The starting design was a 94-residue helical minibinder that rested its first two helices against a DUF4982 domain-containing protein from Xylanibacter muris.

Target sequence: MPEAGKGKKTPMLHLCSKRFKERIHPETEVKAYTTCKEATLFVNGKKISTQKADSMHRVTWNITLRKGSNSIRVTANGGLQEETLWVLK

Starting binder sequence: NQEEEEDREMIRIIKLMIIAQLREALEDPENGAEYIFDIIEFMEQVKKAFKNNENFKDFIKLLDYMIEILEKRGGKFDEETIKILKEMIKILAQ

The predicted pose of the binder on its target:
């Protein structure tokens, strides 16, 4: 839903599971909800991919965590970002 | 008007997102507390984003009510919590 001169009015981006930082399985899903058309995932600063939101306004990525700290950052249009740190034991 | 229609559509989209998250909690009860706290965080994000938009006033009151109920559960994921989540889905789907 656009605003004149601003793009989408009050766009939303929510990265799921930001508070559940301790991980034990390297194969993991990153999931986000957004009003934007697409979102981009970065893991440890490296761009993984840009994915289109589905009919539930959800974007998912399947990644493999490295042992130790993994920086998870999701971005969307309009300067939106959400981030967390997941630690694989 | 067009602004009101856009806001109603945004509310509909946000309701779909919340419903999807509630269903995810119901489908994975072993991690139910994680989903519930994540849903609360999302609802708080929505409230913050739209707190000054009069067209969201009633929806924000609904979110306040749902947040209060979920917080009162304190991370419990028992049969009462399951009943609560299913009722919230029904309310949001109306």
């Amino acid at each position: 839903m656009p605003e004149a001169g601003k793009g989408k009015k009050t766009p939303m981006l929510h990265l799921c599971s930001k508070r559940f930082k301790e991980r034990i399985h390297p194969e993991t899903e990153v999931k986000a909800y957004t009003t934007c058309k697409e979102a981009t995932l970065f893991v440890n600063g490296k761009k993984i991919s840009t994915q289109k939101a589905d009919s539930m306004h959800r974007v998912t990525w399947n990644i493999t965590l490295r042992k130790g700290s993994n920086s998870i950052r999701v971005t969307a249009n309009g300067g939106l970002q959400e981030e967390t740190l997941w630690v694989l034991k | 008007n067009q602004e009101e229609e856009e806001d109603r559509e945004m509310i509909r989209i946000i309701k779909l997102m919340i419903i999807a998250q509630l269903r995810e909690a119901l489908e994975d009860p072993e991690n139910g507390a994680e989903y519930i706290f994540d849903i609360i965080e999302f609802m708080e994000q929505v409230k913050k984003a739209f707190k000054n938009n009069e067209n969201f006033k009633d929806f924000i009151k609904l979110l306040d009510y749902m947040i209060e109920i979920l917080e009162k559960r304190g991370g419990k994921f028992d049969e009462e919590t399951i009943k609560i989540l299913k009722e919230m889905i029904k309310i949001l789907a109306q």

On helix 1, the binder's Met17 lay across the target's Tyr33, Thr34, Thr35 and His57, while Glu24 paired with the target's Lys31 and Arg58. Helix 2 followed the target from Thr10 to Phe20, with hydrophobic side chains around Met12 and His14 and acidic ones near the loop that follows.

All structures and binding effects described here came from computation, not experiment. Each candidate was built from, and compared with, the best design so far, called the reference. Mutations always refer to the binder.

## Candidate 1: position 24

E24L was predicted to be strongly deleterious. Glu24 had formed salt bridges with the target's Lys31 and Arg58 and a hydrogen bond to its Tyr33, whereas leucine only grazed Lys31. The binder's Met17 and Ala20 also lost some contact. A hydrocarbon side chain can neither balance positive charge nor accept a hydrogen bond, which probably explains the cost.

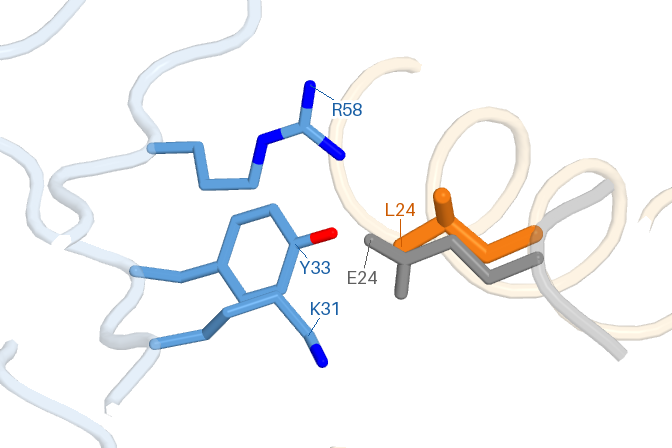
E24L beside the target's Lys31, Tyr33 and Arg58, with the old side chain in gray, the new one in orange and target residues in blue. Only one of the repeated predictions is pictured each time, with dashes for its possible hydrogen bonds; the text follows the consensus of the predictions, so the two can differ.

## Candidate 2: positions 38 and 42

D38S+F42V was expected to hurt badly, and the model could no longer place the binder reliably. Asp38 had hydrogen-bonded to the target's His14 and the backbone of Ser17, and Phe42 had leaned against His14. Shrinking both side chains plausibly removed support from the middle of helix 2, though their separate costs were unknown.

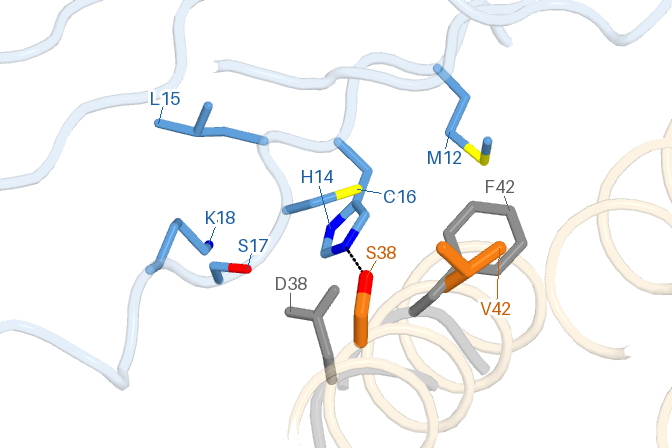
D38S+F42V with the target's Met12 and His14 through Lys18.

## Candidate 3: positions 16 and 45

For L16F+Q45L, the predicted effect was deleterious. Phe16 made fuller contact with the target's Met56 than leucine had. On helix 2, Leu45 lay against the target's His14, giving up glutamine's contact with Met12 and its hydrogen bond to the Leu13 backbone. Losing that bond may have outweighed the added hydrophobic contact, although the bulky ring at position 16 could also have been responsible.

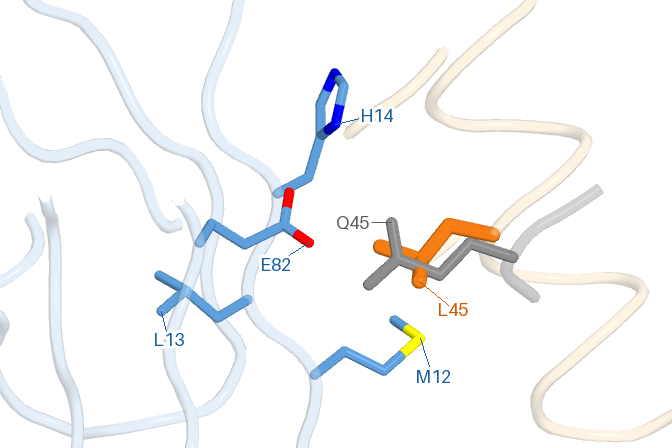
Q45L near the target's Met12, Leu13, His14 and Glu82.

## Candidate 4: positions 17 and 50

M17N+F50Q was expected to hurt severely and yielded no dependable binding arrangement. Met17 had spanned the target's surface from Tyr33 to His57, and Phe50 had covered its Thr10 and Met12. Polar amides are costly to bury without hydrogen-bond partners, so either mutation could have undone a hydrophobic anchor.

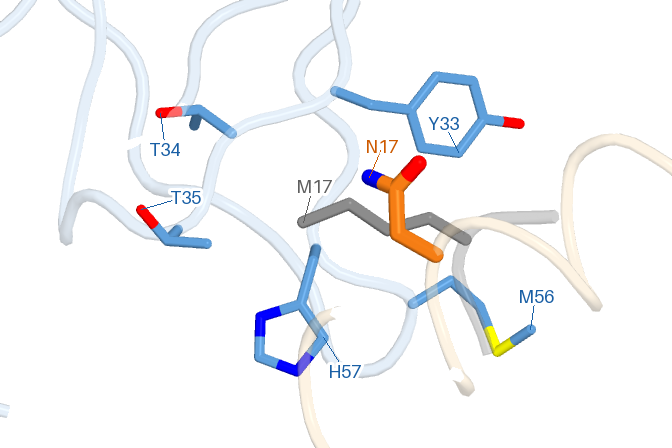
M17N, laid onto the earlier design's pose, with the target's Tyr33, Thr34, Thr35, Met56 and His57.

## Candidate 5: position 42

F42Y added only a hydroxyl group, yet was predicted to be highly deleterious. Tyrosine still rested against the target's His14, and the only contact lost was between the binder's Glu24 and the target's Lys31 side chain, though their salt bridge survived. The contacts did not explain so large a penalty. The hydroxyl may have lacked room or a polar partner.

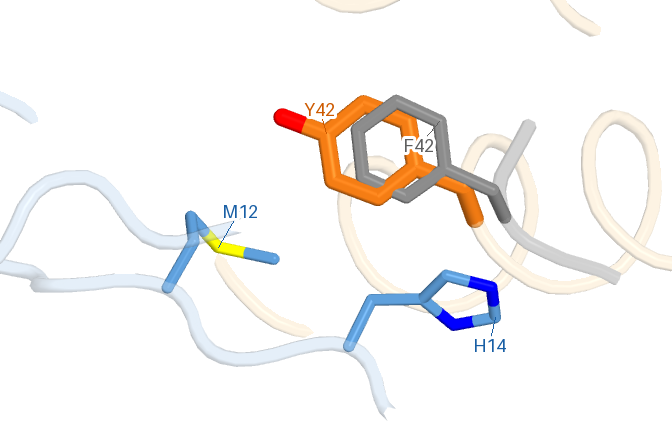
F42Y alongside the target's Met12 and His14.

## Candidate 6: position 7

D7N was predicted to be neutral. Asp7, near the start of helix 1, had only brushed the target's Lys9, and asparagine was similarly loose against Gly7. A charge at the fringe of an interface often contributes little, as appeared to be the case here.

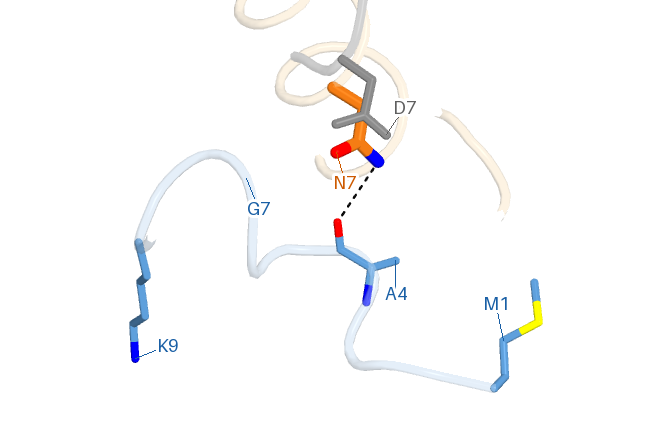
D7N with the target's Met1, Ala4, Gly7 and Lys9.

## Candidate 7: positions 16 and 37

L16T+F37Y was predicted to be beneficial and became the new reference. Leu16 had scarcely reached the target's Met56, but the smaller threonine settled against both Met56 and His57. Tyr37 kept phenylalanine's contact with the target's Arg19 and added Phe20. The binder's Ala20 also gained contact with Met56, and its Glu41 with His14. Together these changes suggested a closer fit along both helices, without showing which mutation mattered more.

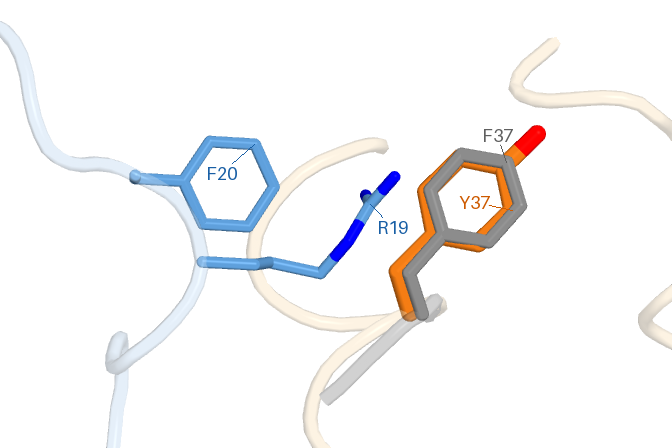
F37Y next to the target's Arg19 and Phe20.

## Candidate 8: positions 20 and 24

A20E+E24A was expected to hurt considerably. The pair moved the acidic group one turn along helix 1. Glu20 took over the hydrogen bond to the target's Tyr33 and the salt bridge to Arg58, but Ala24 made no lasting contact and nothing replaced the pairing with Lys31. Alanine's close fit against Tyr33 and Met56 at position 20 was also lost. The placement of the charge seemed to matter, although crowding at position 20 may have contributed.

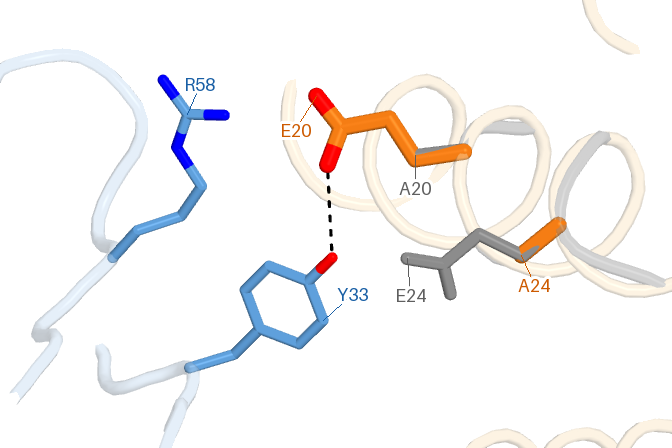
A20E+E24A with the target's Tyr33 and Arg58, the old binder laid onto the new pose.

## Candidate 9: positions 20 and 24

The prediction for A20G+E24L was deleterious. Leu24 lay against the target's Lys31 and Arg58 but could not make glutamate's polar bonds. Gly20 only skimmed the target's Tyr33 and Met56, where alanine's methyl group had fitted, and glycine also tends to destabilize helices. Hydrophobic contact with the basic side chains appeared to be a poor substitute for charge pairing.

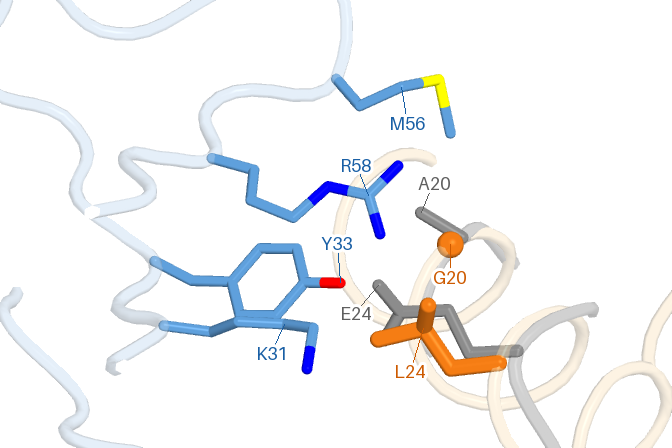
A20G+E24L among the target's Lys31, Tyr33, Met56 and Arg58.

## Candidate 10: positions 13 and 38

With I13V+D38E, a strongly deleterious effect was predicted. Val13 kept isoleucine's contact with the target's His57. Glu38 preserved aspartate's contacts with Cys16 and the Ser17 backbone, and also hydrogen-bonded to His14. Nearby, however, the binder's Glu34 lost a hydrogen bond to Ser17 and its Tyr37 lost contact with Phe20. The longer acid may have nudged helix 2 away from this target loop, but the contacts accounted only partly for the result.

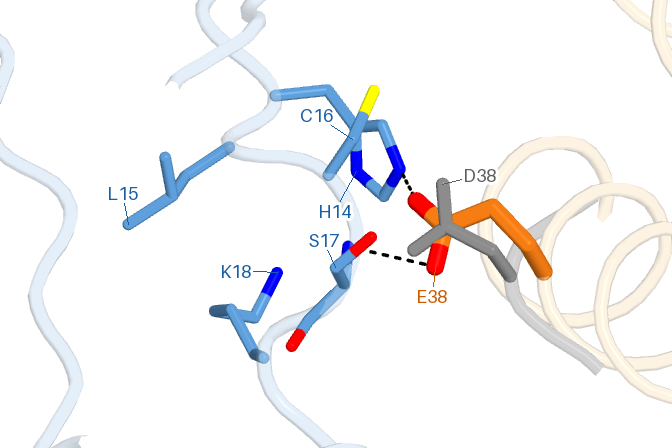
D38E against the target's stretch from His14 to Lys18.

## Candidate 11: positions 13 and 21

I13T+Q21H came out neutral in the prediction. Thr13 still touched the target's His57. His21 retained glutamine's contact with Tyr33 and added a hydrogen bond to His14, while the binder's Glu41 lost its contact with that histidine. A new hydrogen bond need not yield a net gain, partly because both partners must give up bonds to water.

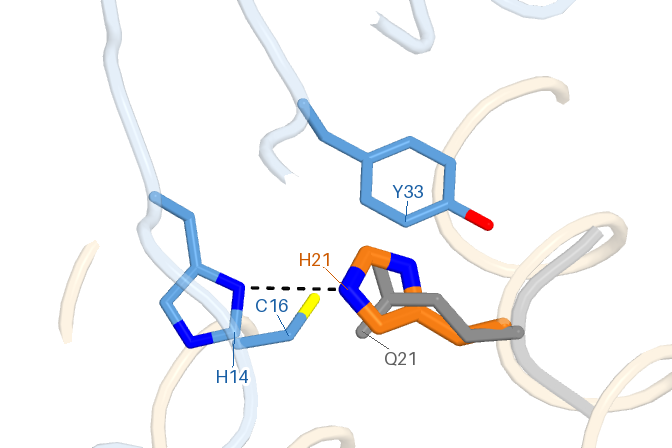
Q21H with the target's His14, Cys16 and Tyr33.

## Candidate 12: position 41

E41D was expected to help, and it joined L16T+F37Y in the reference. Glu41 had touched the target's His14 and formed a salt bridge with Lys18, whereas the shorter aspartate paired with Arg19. The binder's Glu34 also gained a salt bridge to the target's Arg23. Aspartate has less flexibility to lose on binding and may have let helix 2 sit better along this basic loop. The Arg19 pairing alone was probably not the whole reason, since Glu41 had made it in candidates 3 and 10.

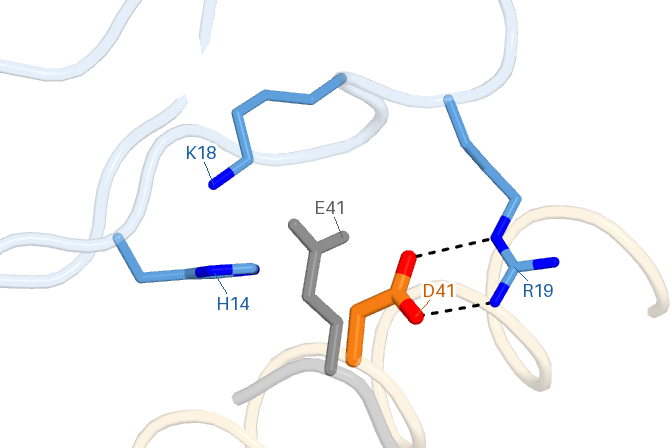
E41D near the target's His14, Lys18 and Arg19.

## Candidate 13: positions 46 and 50

V46L+F50Q was predicted to be severely deleterious, leaving the binder's position on the target uncertain. Val46 and Phe50 had both pressed against the target's Met12, with Phe50 also covering Thr10. This was the second such result involving F50Q, which pointed to a need for the hydrophobic ring. That mutation was never tested alone, however, and the larger Leu46 might also have crowded Met12.

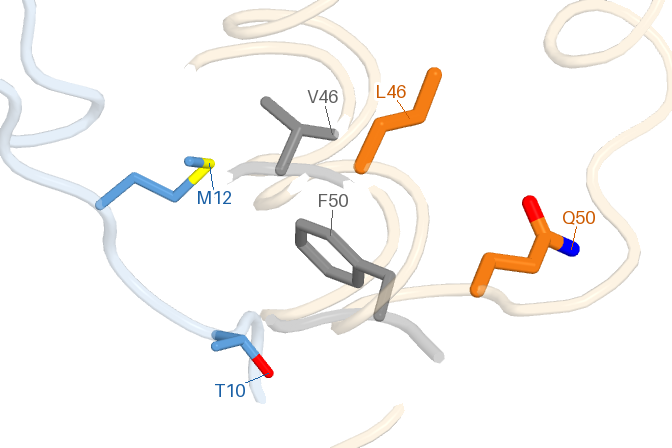
V46L+F50Q, laid onto the earlier design's pose, with the target's Thr10 and Met12.

## Candidate 14: position 13

On its own, I13T was predicted to be neutral. Threonine met the target's His57 as isoleucine had. Both side chains branch at the beta carbon, and this contact seemed to tolerate a smaller, more polar version of that shape.

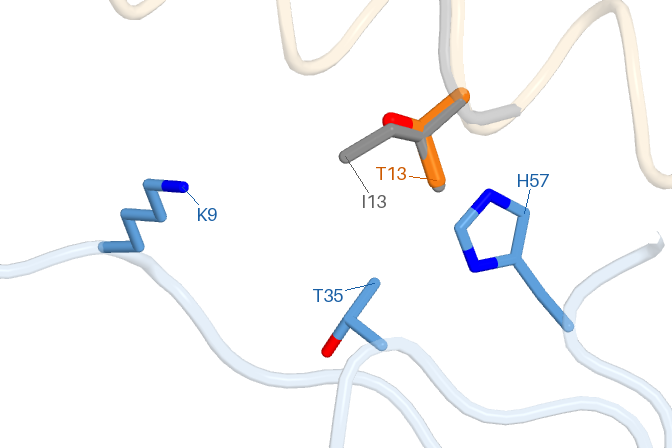
I13T with the target's Lys9, Thr35 and His57.

## Candidate 15: positions 13 and 37

I13V+Y37F was expected neither to help nor to hurt. Val13 stayed against the target's His57, and Phe37 touched both Arg19 and Phe20, just as tyrosine had. The ring at position 37 therefore seemed more important than its hydroxyl. By inference, L16T was the likelier source of the gain in candidate 7, and D38E the likelier source of the loss in candidate 10.

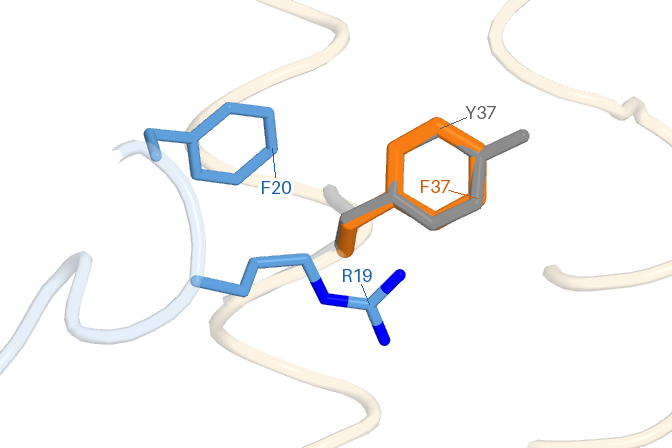
Y37F beside the target's Arg19 and Phe20.

## Candidate 16: position 65

A neutral effect was predicted for Y65V. This position lay on helix 3, where neither tyrosine nor valine made persistent contact with the target, so even a large change in side-chain size had little bearing on the interface.

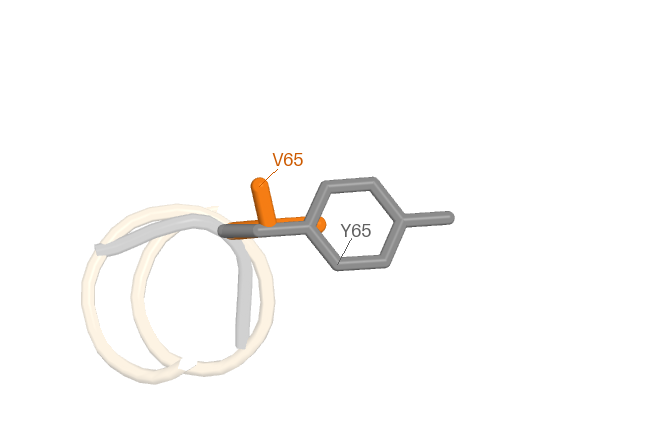
Y65V, with no target residue close enough to be drawn.

## Candidate 17: positions 17 and 41

M17L+D41W was expected to hurt greatly, and no trustworthy model of the complex emerged. Branched leucine may not have followed the target's surface from Tyr33 to His57 as flexible methionine did. Tryptophan, meanwhile, put a large uncharged ring where Asp41 had paired with the target's Arg19. Either change could have been decisive.

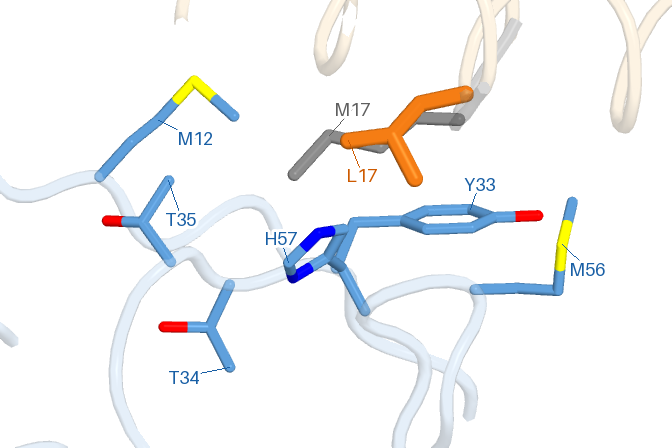
M17L with the target's Met12, Tyr33, Thr34, Thr35, Met56 and His57.

## The resulting design

The best design was candidate 12, which carried L16T+F37Y+E41D. Its interface was modelled with confidence, and it was predicted to bind far better than the starting design.

Final binder sequence: NQEEEEDREMIRIIKTMIIAQLREALEDPENGAEYIYDIIDFMEQVKKAFKNNENFKDFIKLLDYMIEILEKRGGKFDEETIKILKEMIKILAQ

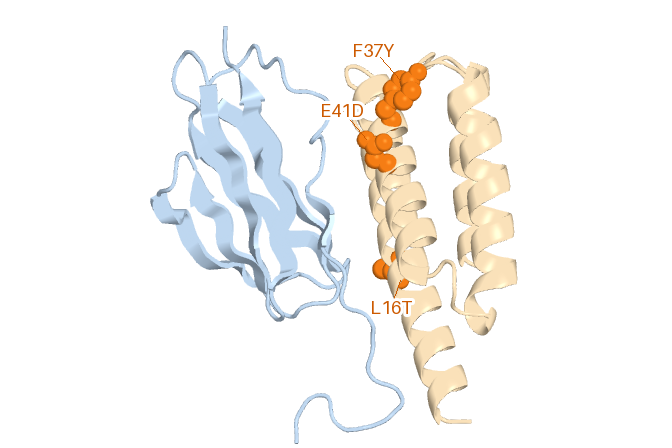
The whole final complex, with the target in pale blue, the binder in pale orange and the side chains that differ from the start as orange spheres.

On helix 1, the predictions favored glutamate at position 24, where it could reach the target's Lys31, Arg58 and Tyr33. They also favored methionine at 17 across Tyr33 to Thr35 and His57, with small side chains, Thr16 and Ala20, facing Met56. On helix 2, they favored short acids at 38 and 41 against the target's Cys16 to Arg19 loop, Phe42 against His14, and Gln45 bonded to the Leu13 backbone. Val46 and Phe50 supplied hydrophobic cover for Met12. Apart from positions 24, 41 and 42, these preferences rested on paired mutations and were less certain.

Either phenylalanine or tyrosine appeared to suit position 37, and positions 7, 13, 21 and 65 tolerated the changes tried. The predictions argued against removing or relocating the charge at 24, adding a hydroxyl at 42, lengthening the acids at 38 and 41, and placing polar amides at 17 and 50. Overall, they favored a binder with closely fitted hydrophobic side chains and with acids of suitable length facing the target's basic residues.